A minibinder against the loops of a Hyphomicrobium copper-binding protein

A phenylalanine stood out from a loop of our target, a plastocyanin/azurin family copper-binding protein from Hyphomicrobium. Around its ring lay a mixed surface of hydrophobic and polar loop residues, and facing them was a minibinder of 69 residues. Nothing was tested at the bench, so the structures and all the changes in binding are a model's predictions.

The target sequence was: MPKIKLSVVLVGLLQFALTAPTSAGEIARVTINQLAFSPSDIEAKVGDTVEWINGDFIDHTATAKTGEWDVTIVAGHSAQLRLTRAGSFSYFCRVHPNMTGTINVVAN

The starting binder was: EEYREIVKFREGEASKFIQSLYEYLRERDSEVRAEMRGNVLIYYFRGRRFIFEYSEDEDGIETIKIIIQ

Computed backbone of the complex, before any changes:
Amino acid sequence: MPKIKLSVVLVGLLQFALTAPTSAGEIARVTINQLAFSPSDIEAKVGDTVEWINGDFIDHTATAKTGEWDVTIVAGHSAQLRLTRAGSFSYFCRVHPNMTGTINVVAN
Amino acid sequence: EEYREIVKFREGEASKFIQSLYEYLRERDSEVRAEMRGNVLIYYFRGRRFIFEYSEDEDGIETIKIIIQ
Repeated sequence: MPKIKLSVVLVGLLQFALTAPTSAGEIARVTINQLAFSPSDIEAKVGDTVEWINGDFIDHTATAKTGEWDVTIVAGHSAQLRLTRAGSFSYFCRVHPNMTGTINVVAN
Repeated sequence: EEYREIVKFREGEASKFIQSLYEYLRERDSEVRAEMRGNVLIYYFRGRRFIFEYSEDEDGIETIKIIIQ
């Protein structure tokens, strides 16, 4: 096996170290069944992703009360939202406003 | 007596129909309520029940049985 020169190894190590991804966020999952978000209250970190999985046969939304986001979750499908800002966000479904939840996002 | 109808939809269209109906009812009476269990959705509007029984075949054709009581 040919030996790799030290400079090639060093460049490869630096490329790997410098191109390593920033911390990948975790996925917090919320299911939608029977006109309800479950769990209704979650905690996450900035950089995490929330995934809503719609088990109902009608579309729903997850709409932040203060307007930061509005996500449509098609019946039988899922949708995702990356959390980019710390805060406590109450949200609801625009069609069924009694469907509510809270995402508490903490800084990293 | 009750009203009964069976309607077929292209994939995804049943949800749009049901959502539009709920929004229409809510605009006329904000106390309209919704309950769902499994494949059955019920809207309560002014003492009536609008019942939607959902099914889907393997080709994605959606069938809603509508019952108004």

The binder's first helix ran across the site, with Ser15 and Ile18 on the target's Ile58, Gln19 on Val95, Tyr22 on Val95 and His96, and Arg26 on Pro97. From its strands, Met36, Leu41 and Tyr54 met our phenylalanine, Phe57. Every mutation was in the binder, and the residues it is said to touch were the target's. Each mutant was built on, and compared with, the best design so far, which we will call the working design.

We began with S15Y and Y43L. Ser15 lay against Ile58 and hydrogen-bonded to the backbone of Asp59, while Tyr43 grazed His96. Predicted binding was greatly reduced, and no reliable pose emerged. A tyrosine may not fit where serine approached the backbone so closely, though Y43L could share the blame.

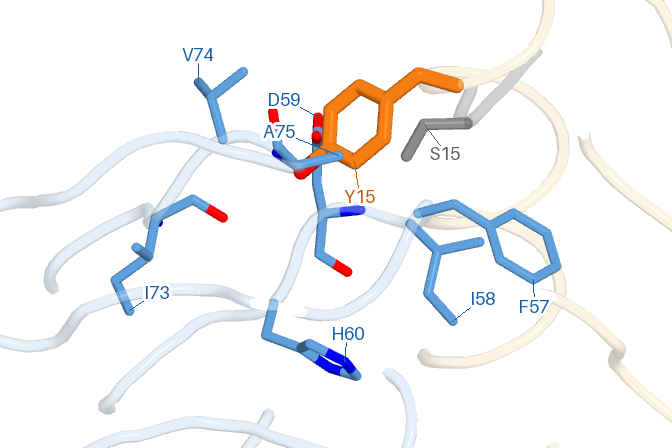
S15Y laid onto the earlier pose near the target's Ile58 and Asp59, with the old side chain gray, the new one orange and target residues blue. The close-ups each come from a single predicted structure, whose polar contacts are dashed; a bond that most other predictions lack is treated as absent in the text.

Next came A34G and L41F. Ala34 brushed Leu35 and His96, and Leu41 rested on Phe57 and Ile58. The modelled interaction got much weaker, with no dependable placement. Glycine could have loosened the strand, or the new ring could have crowded the target.

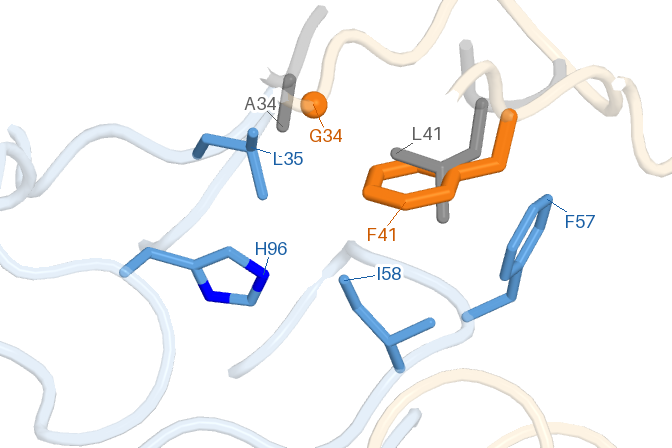
A34G and L41F with the target's Leu35, Phe57, Ile58 and His96.

Q19N and R26I changed the helix where Gln19 touched Val95 and Arg26 touched Pro97. This mutant was expected to be a stronger binder, and it became the working design. Both contacts survived, and Asn19 added a hydrogen bond to the backbone of Asp59. The shorter amide plausibly suited that distance, but neither mutation was tested alone.

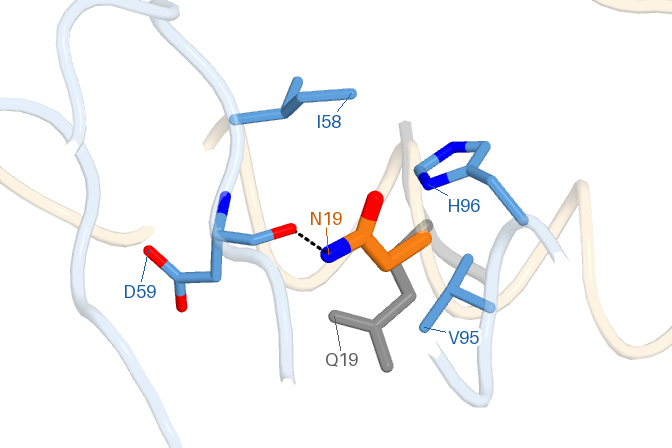
Q19N with the target's Ile58, Asp59 and Val95.

With I18F and Y54L, we turned to Ile18, which lay on Ile58, and Tyr54, which lay on Phe57. Predicted binding was sharply reduced, and the pose became uncertain. Added bulk at one position, a lost ring at the other, or both may have spoiled the fit.

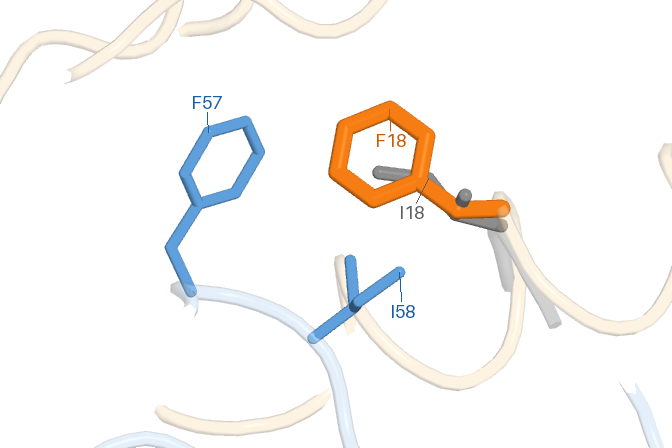
I18F beside the target's Phe57 and Ile58.

E35G and M36D altered neighbours on the second strand. Glu35 only skimmed the target's Leu35, whereas Met36 reached Gln34, Leu35, Asp56, Phe57 and Ile58. This was expected to be a far weaker binder, and it could not be placed with confidence. A carboxylate among hydrophobic groups and near Asp56 was probably costly, as glycine in a strand can also be.

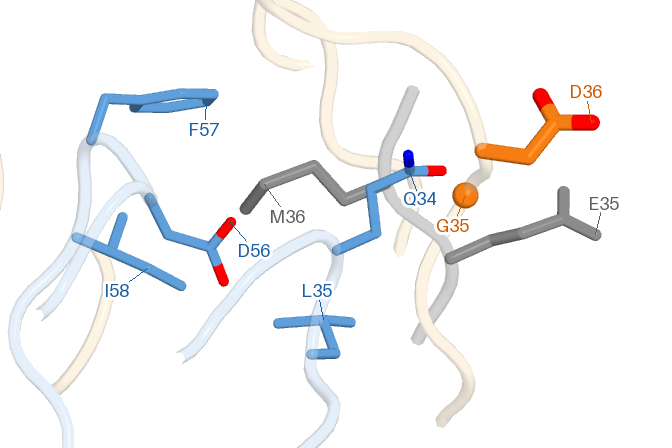
M36D and E35G laid onto the earlier pose by the target's Leu35, Asp56 and Phe57.

In the mutant carrying N19G and L41M, the old asparagine had bonded to the Asp59 backbone and touched Val95, and the old leucine had met Leu35, Phe57 and Ile58. The modelled interaction got far weaker, leaving no trustworthy pose. Glycine has no amide side chain to offer, and methionine may have filled leucine's space poorly.

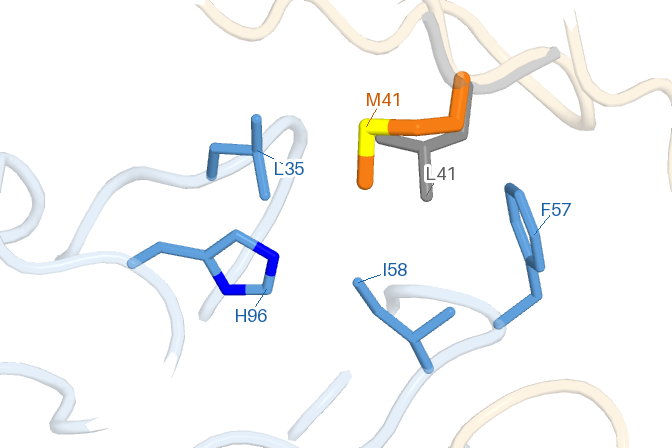
L41M among the target's Leu35, Phe57 and Ile58.

K16E replaced a lysine with no lasting contact, and its partner M36S replaced the methionine between Leu35 and Phe57. Predicted binding was heavily reduced, and the binder found no settled position. Serine probably left a gap, although the charge reversal may also have mattered.

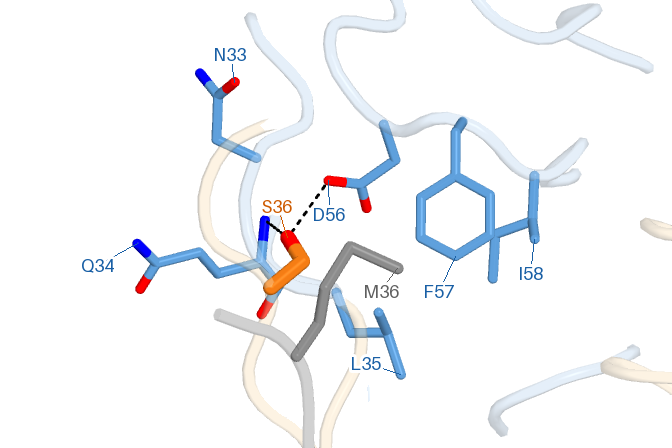
M36S facing the target's Gln34, Leu35, Phe57 and Ile58.

R37E reversed the charge of an arginine that just reached Gln34. Predicted binding was essentially unchanged, so the working design stayed. Glutamate made the same glancing contact, suggesting that charge counted for little at this edge.

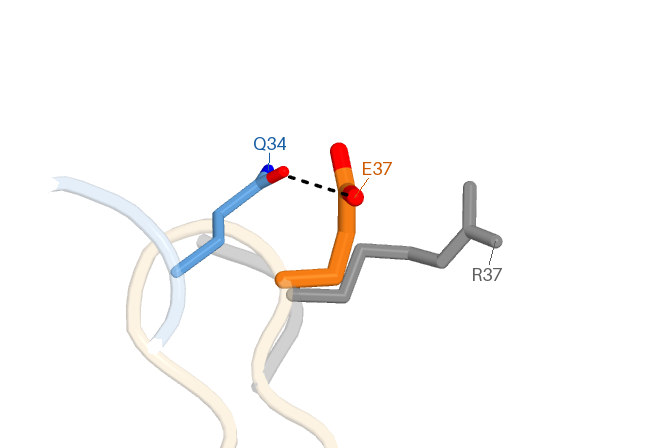
R37E near the target's Gln34.

M36H, on its own, put a ring in place of the methionine spanning Gln34, Leu35 and Asp56 to Ile58. The modelled interaction got weaker. Histidine reached all the same residues, so the difference presumably lay in how they were met: a flexible, nonpolar chain can mould itself to a surface better than a rigid, polar ring.

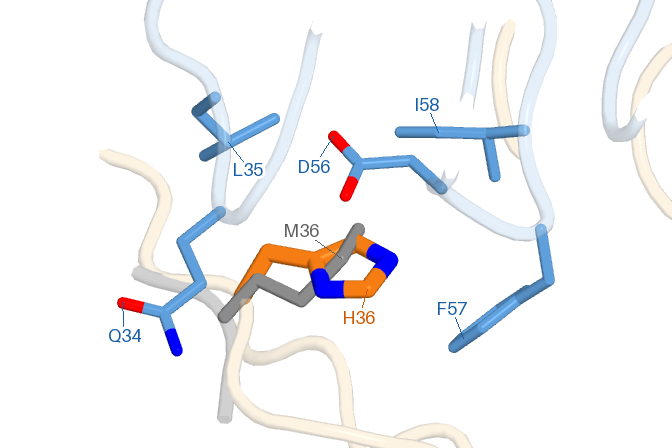
M36H with the target's Gln34, Leu35, Asp56, Phe57 and Ile58.

Back on the helix, E23L replaced a glutamate that by now leaned on Val95. Predicted binding was improved, and the mutation was carried forward. Leucine kept that contact, probably giving the valine a hydrophobic partner without the cost of drawing a charge out of water.

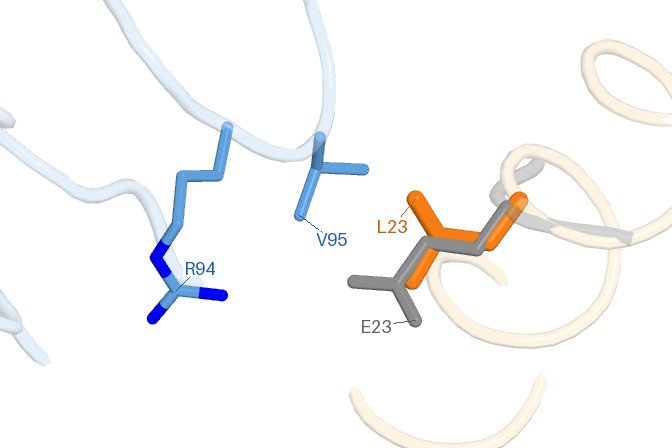
E23L beside the target's Arg94 and Val95.

L23R and A34I then changed that leucine on Val95 and the alanine at the fringe of Leu35 and His96. The result was expected to be a weaker binder. Ile34 settled on Leu35 and Ile18 gained Phe57, but Arg23 made no steady contact and Ile26 left Pro97. Uncovering Val95 may have outweighed the gains.

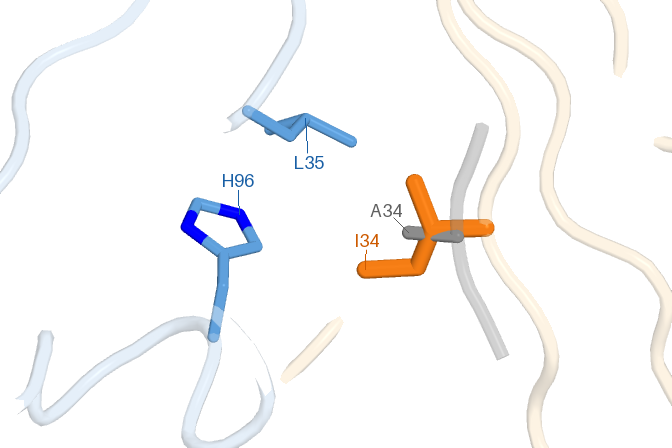
A34I with the target's Leu35 and His96.

M36Q and L41V altered two residues that both lay on Phe57 and Ile58. Here the modelled interaction got much weaker, and no convincing pose remained. Glutamine is about as long as methionine but polar, and valine is shorter than leucine, so either could have left the loop poorly covered.

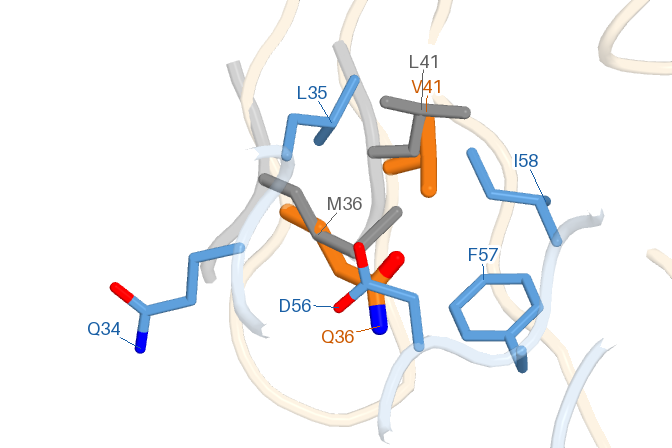
M36Q and L41V around the target's Leu35, Phe57 and Ile58.

S30P and A34P introduced two prolines, one for a loop serine without steady contacts and one for the alanine that brushed Leu35 and His96. Predicted binding was improved, making this the working design. Pro34 sat firmly on both residues, Pro30 stayed clear of the target, and Ile26 lost Pro97. A compact ring may have filled the space well, and either proline could have stiffened the backbone.

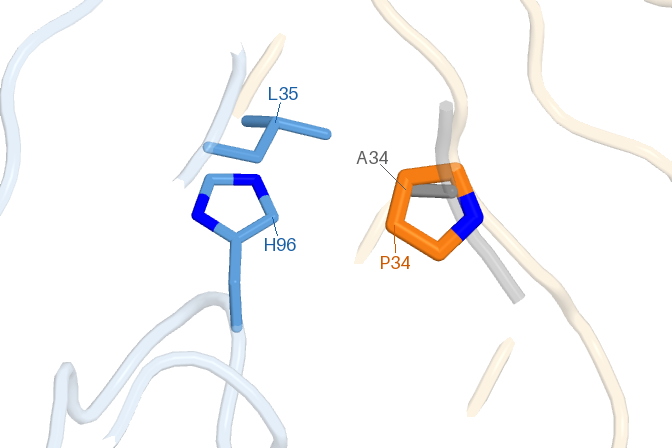
A34P against the target's Leu35 and His96.

I26R restored the original arginine, and E56K accompanied it on the fourth strand. Neither outgoing residue had a steady contact. The modelled interaction got stronger, and both mutations were kept. Arg26 lay on Pro97 and now hydrogen-bonded to the backbone of Arg94 and Val95, while Ile18 gained Phe57. Arginine's reach and hydrogen-bond donors offered a likely explanation, although Lys56, still out of contact, may have helped indirectly.

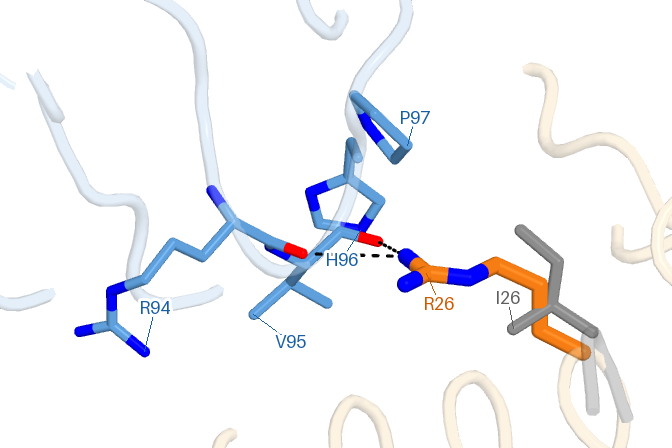
I26R with the target's Arg94, Val95 and Pro97.

D59N neutralized the binder's own Asp59, a loop residue with no regular partner on the target. Predicted binding stayed about the same, and the mutation was not kept. The asparagine also made no contact, and Pro34 slipped off His96 at no evident cost.

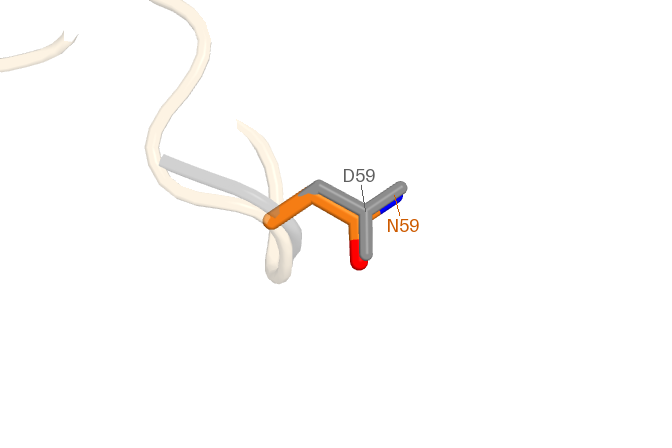
D59N, with no target residue close enough to be drawn.

E35L and V40N changed two strand residues that only grazed the target, Glu35 at Leu35 and Val40 at Phe57. This mutant was expected to be a much weaker binder. Both light contacts persisted, and Pro34 lost His96, as it had harmlessly before. The contacts did not explain the result.

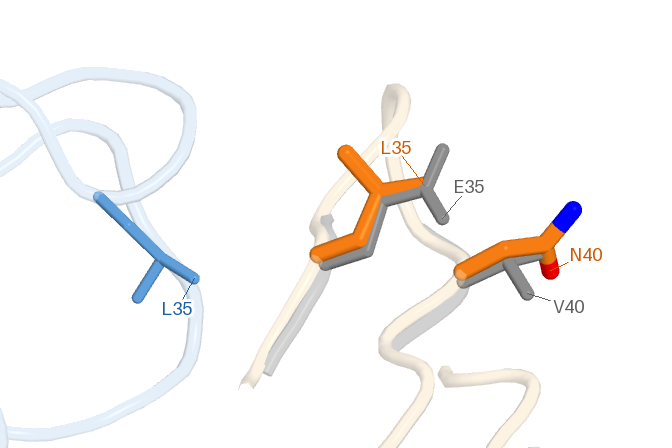
E35L and V40N, with the target's Leu35.

M36N and Y54I replaced the broadly contacting methionine and the tyrosine on Phe57. Predicted binding was greatly reduced. Asn36 held only Gln34 and Leu35, while Ile54 still touched Phe57. The binder's Ile18 and Leu41 lost that ring, and Arg26 lost its bond to Arg94. New contacts from Ser15 to Asp59 and Asn39 to Phe57 apparently could not make up for the loosened packing.

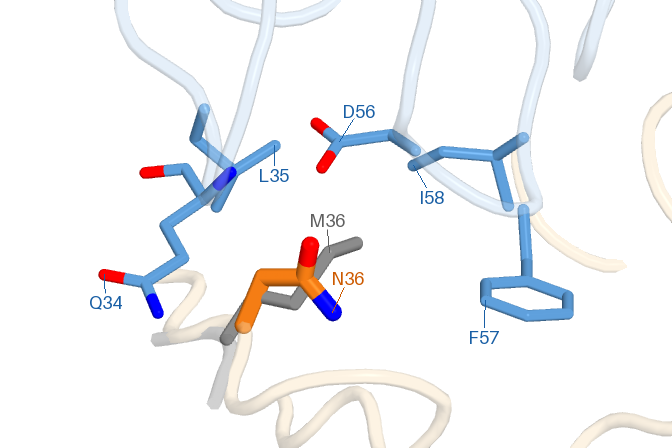
M36N with the target's Gln34, Leu35, Phe57 and Ile58.

Y54I was also made alone, again replacing the tyrosine against Phe57. The modelled interaction got far weaker, so this mutation could do serious harm without M36N. Ile54 kept the contact, but Ile18 lost its hold on Phe57. Tyrosine's broad ring probably supported the phenylalanine in a way that a smaller aliphatic side chain could not.

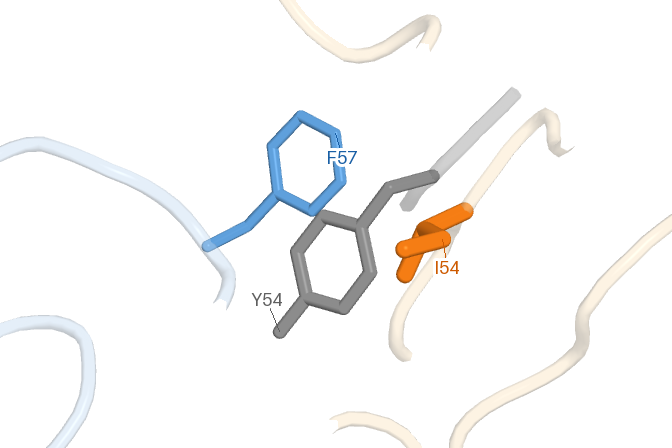
Y54I beside the target's Phe57.

The best design overall was therefore the one reached with I26R and E56K. It differed from the start by Q19N, E23L, S30P, A34P and E56K, had a confidently modelled interface, and was expected to be a far stronger binder.

Its sequence was: EEYREIVKFREGEASKFINSLYLYLRERDPEVRPEMRGNVLIYYFRGRRFIFEYSKDEDGIETIKIIIQ

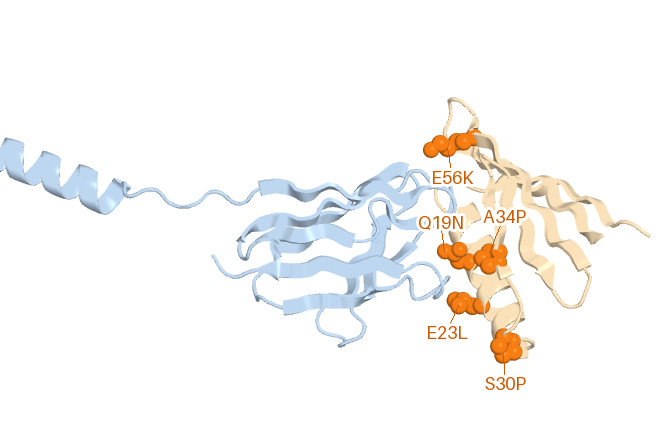
The final complex, with the target pale blue, the binder pale orange and the side chains that differ from the start as orange spheres.

So what did this target want? The predictions favored a close, largely hydrophobic fit around its Phe57 and Ile58, built from the binder's Ile18, flexible Met36, Leu41 and aromatic Tyr54. They favored covering the target's Val95 with the binder's Tyr22 and Leu23, and meeting its Leu35 and His96 with a compact Pro34. The favored polar groups reached the target's backbone: small Ser15 and Asn19 at Asp59, and long Arg26 at Arg94 and Val95.

The predictions argued most directly against histidine at binder position 36, glutamate at 23 and isoleucine at 54. They also disfavored other polar residues at 36, extra bulk at 15 or 18, any replacement tried for Leu41, and glycine in the helix or strands, although those warnings came only from paired mutations.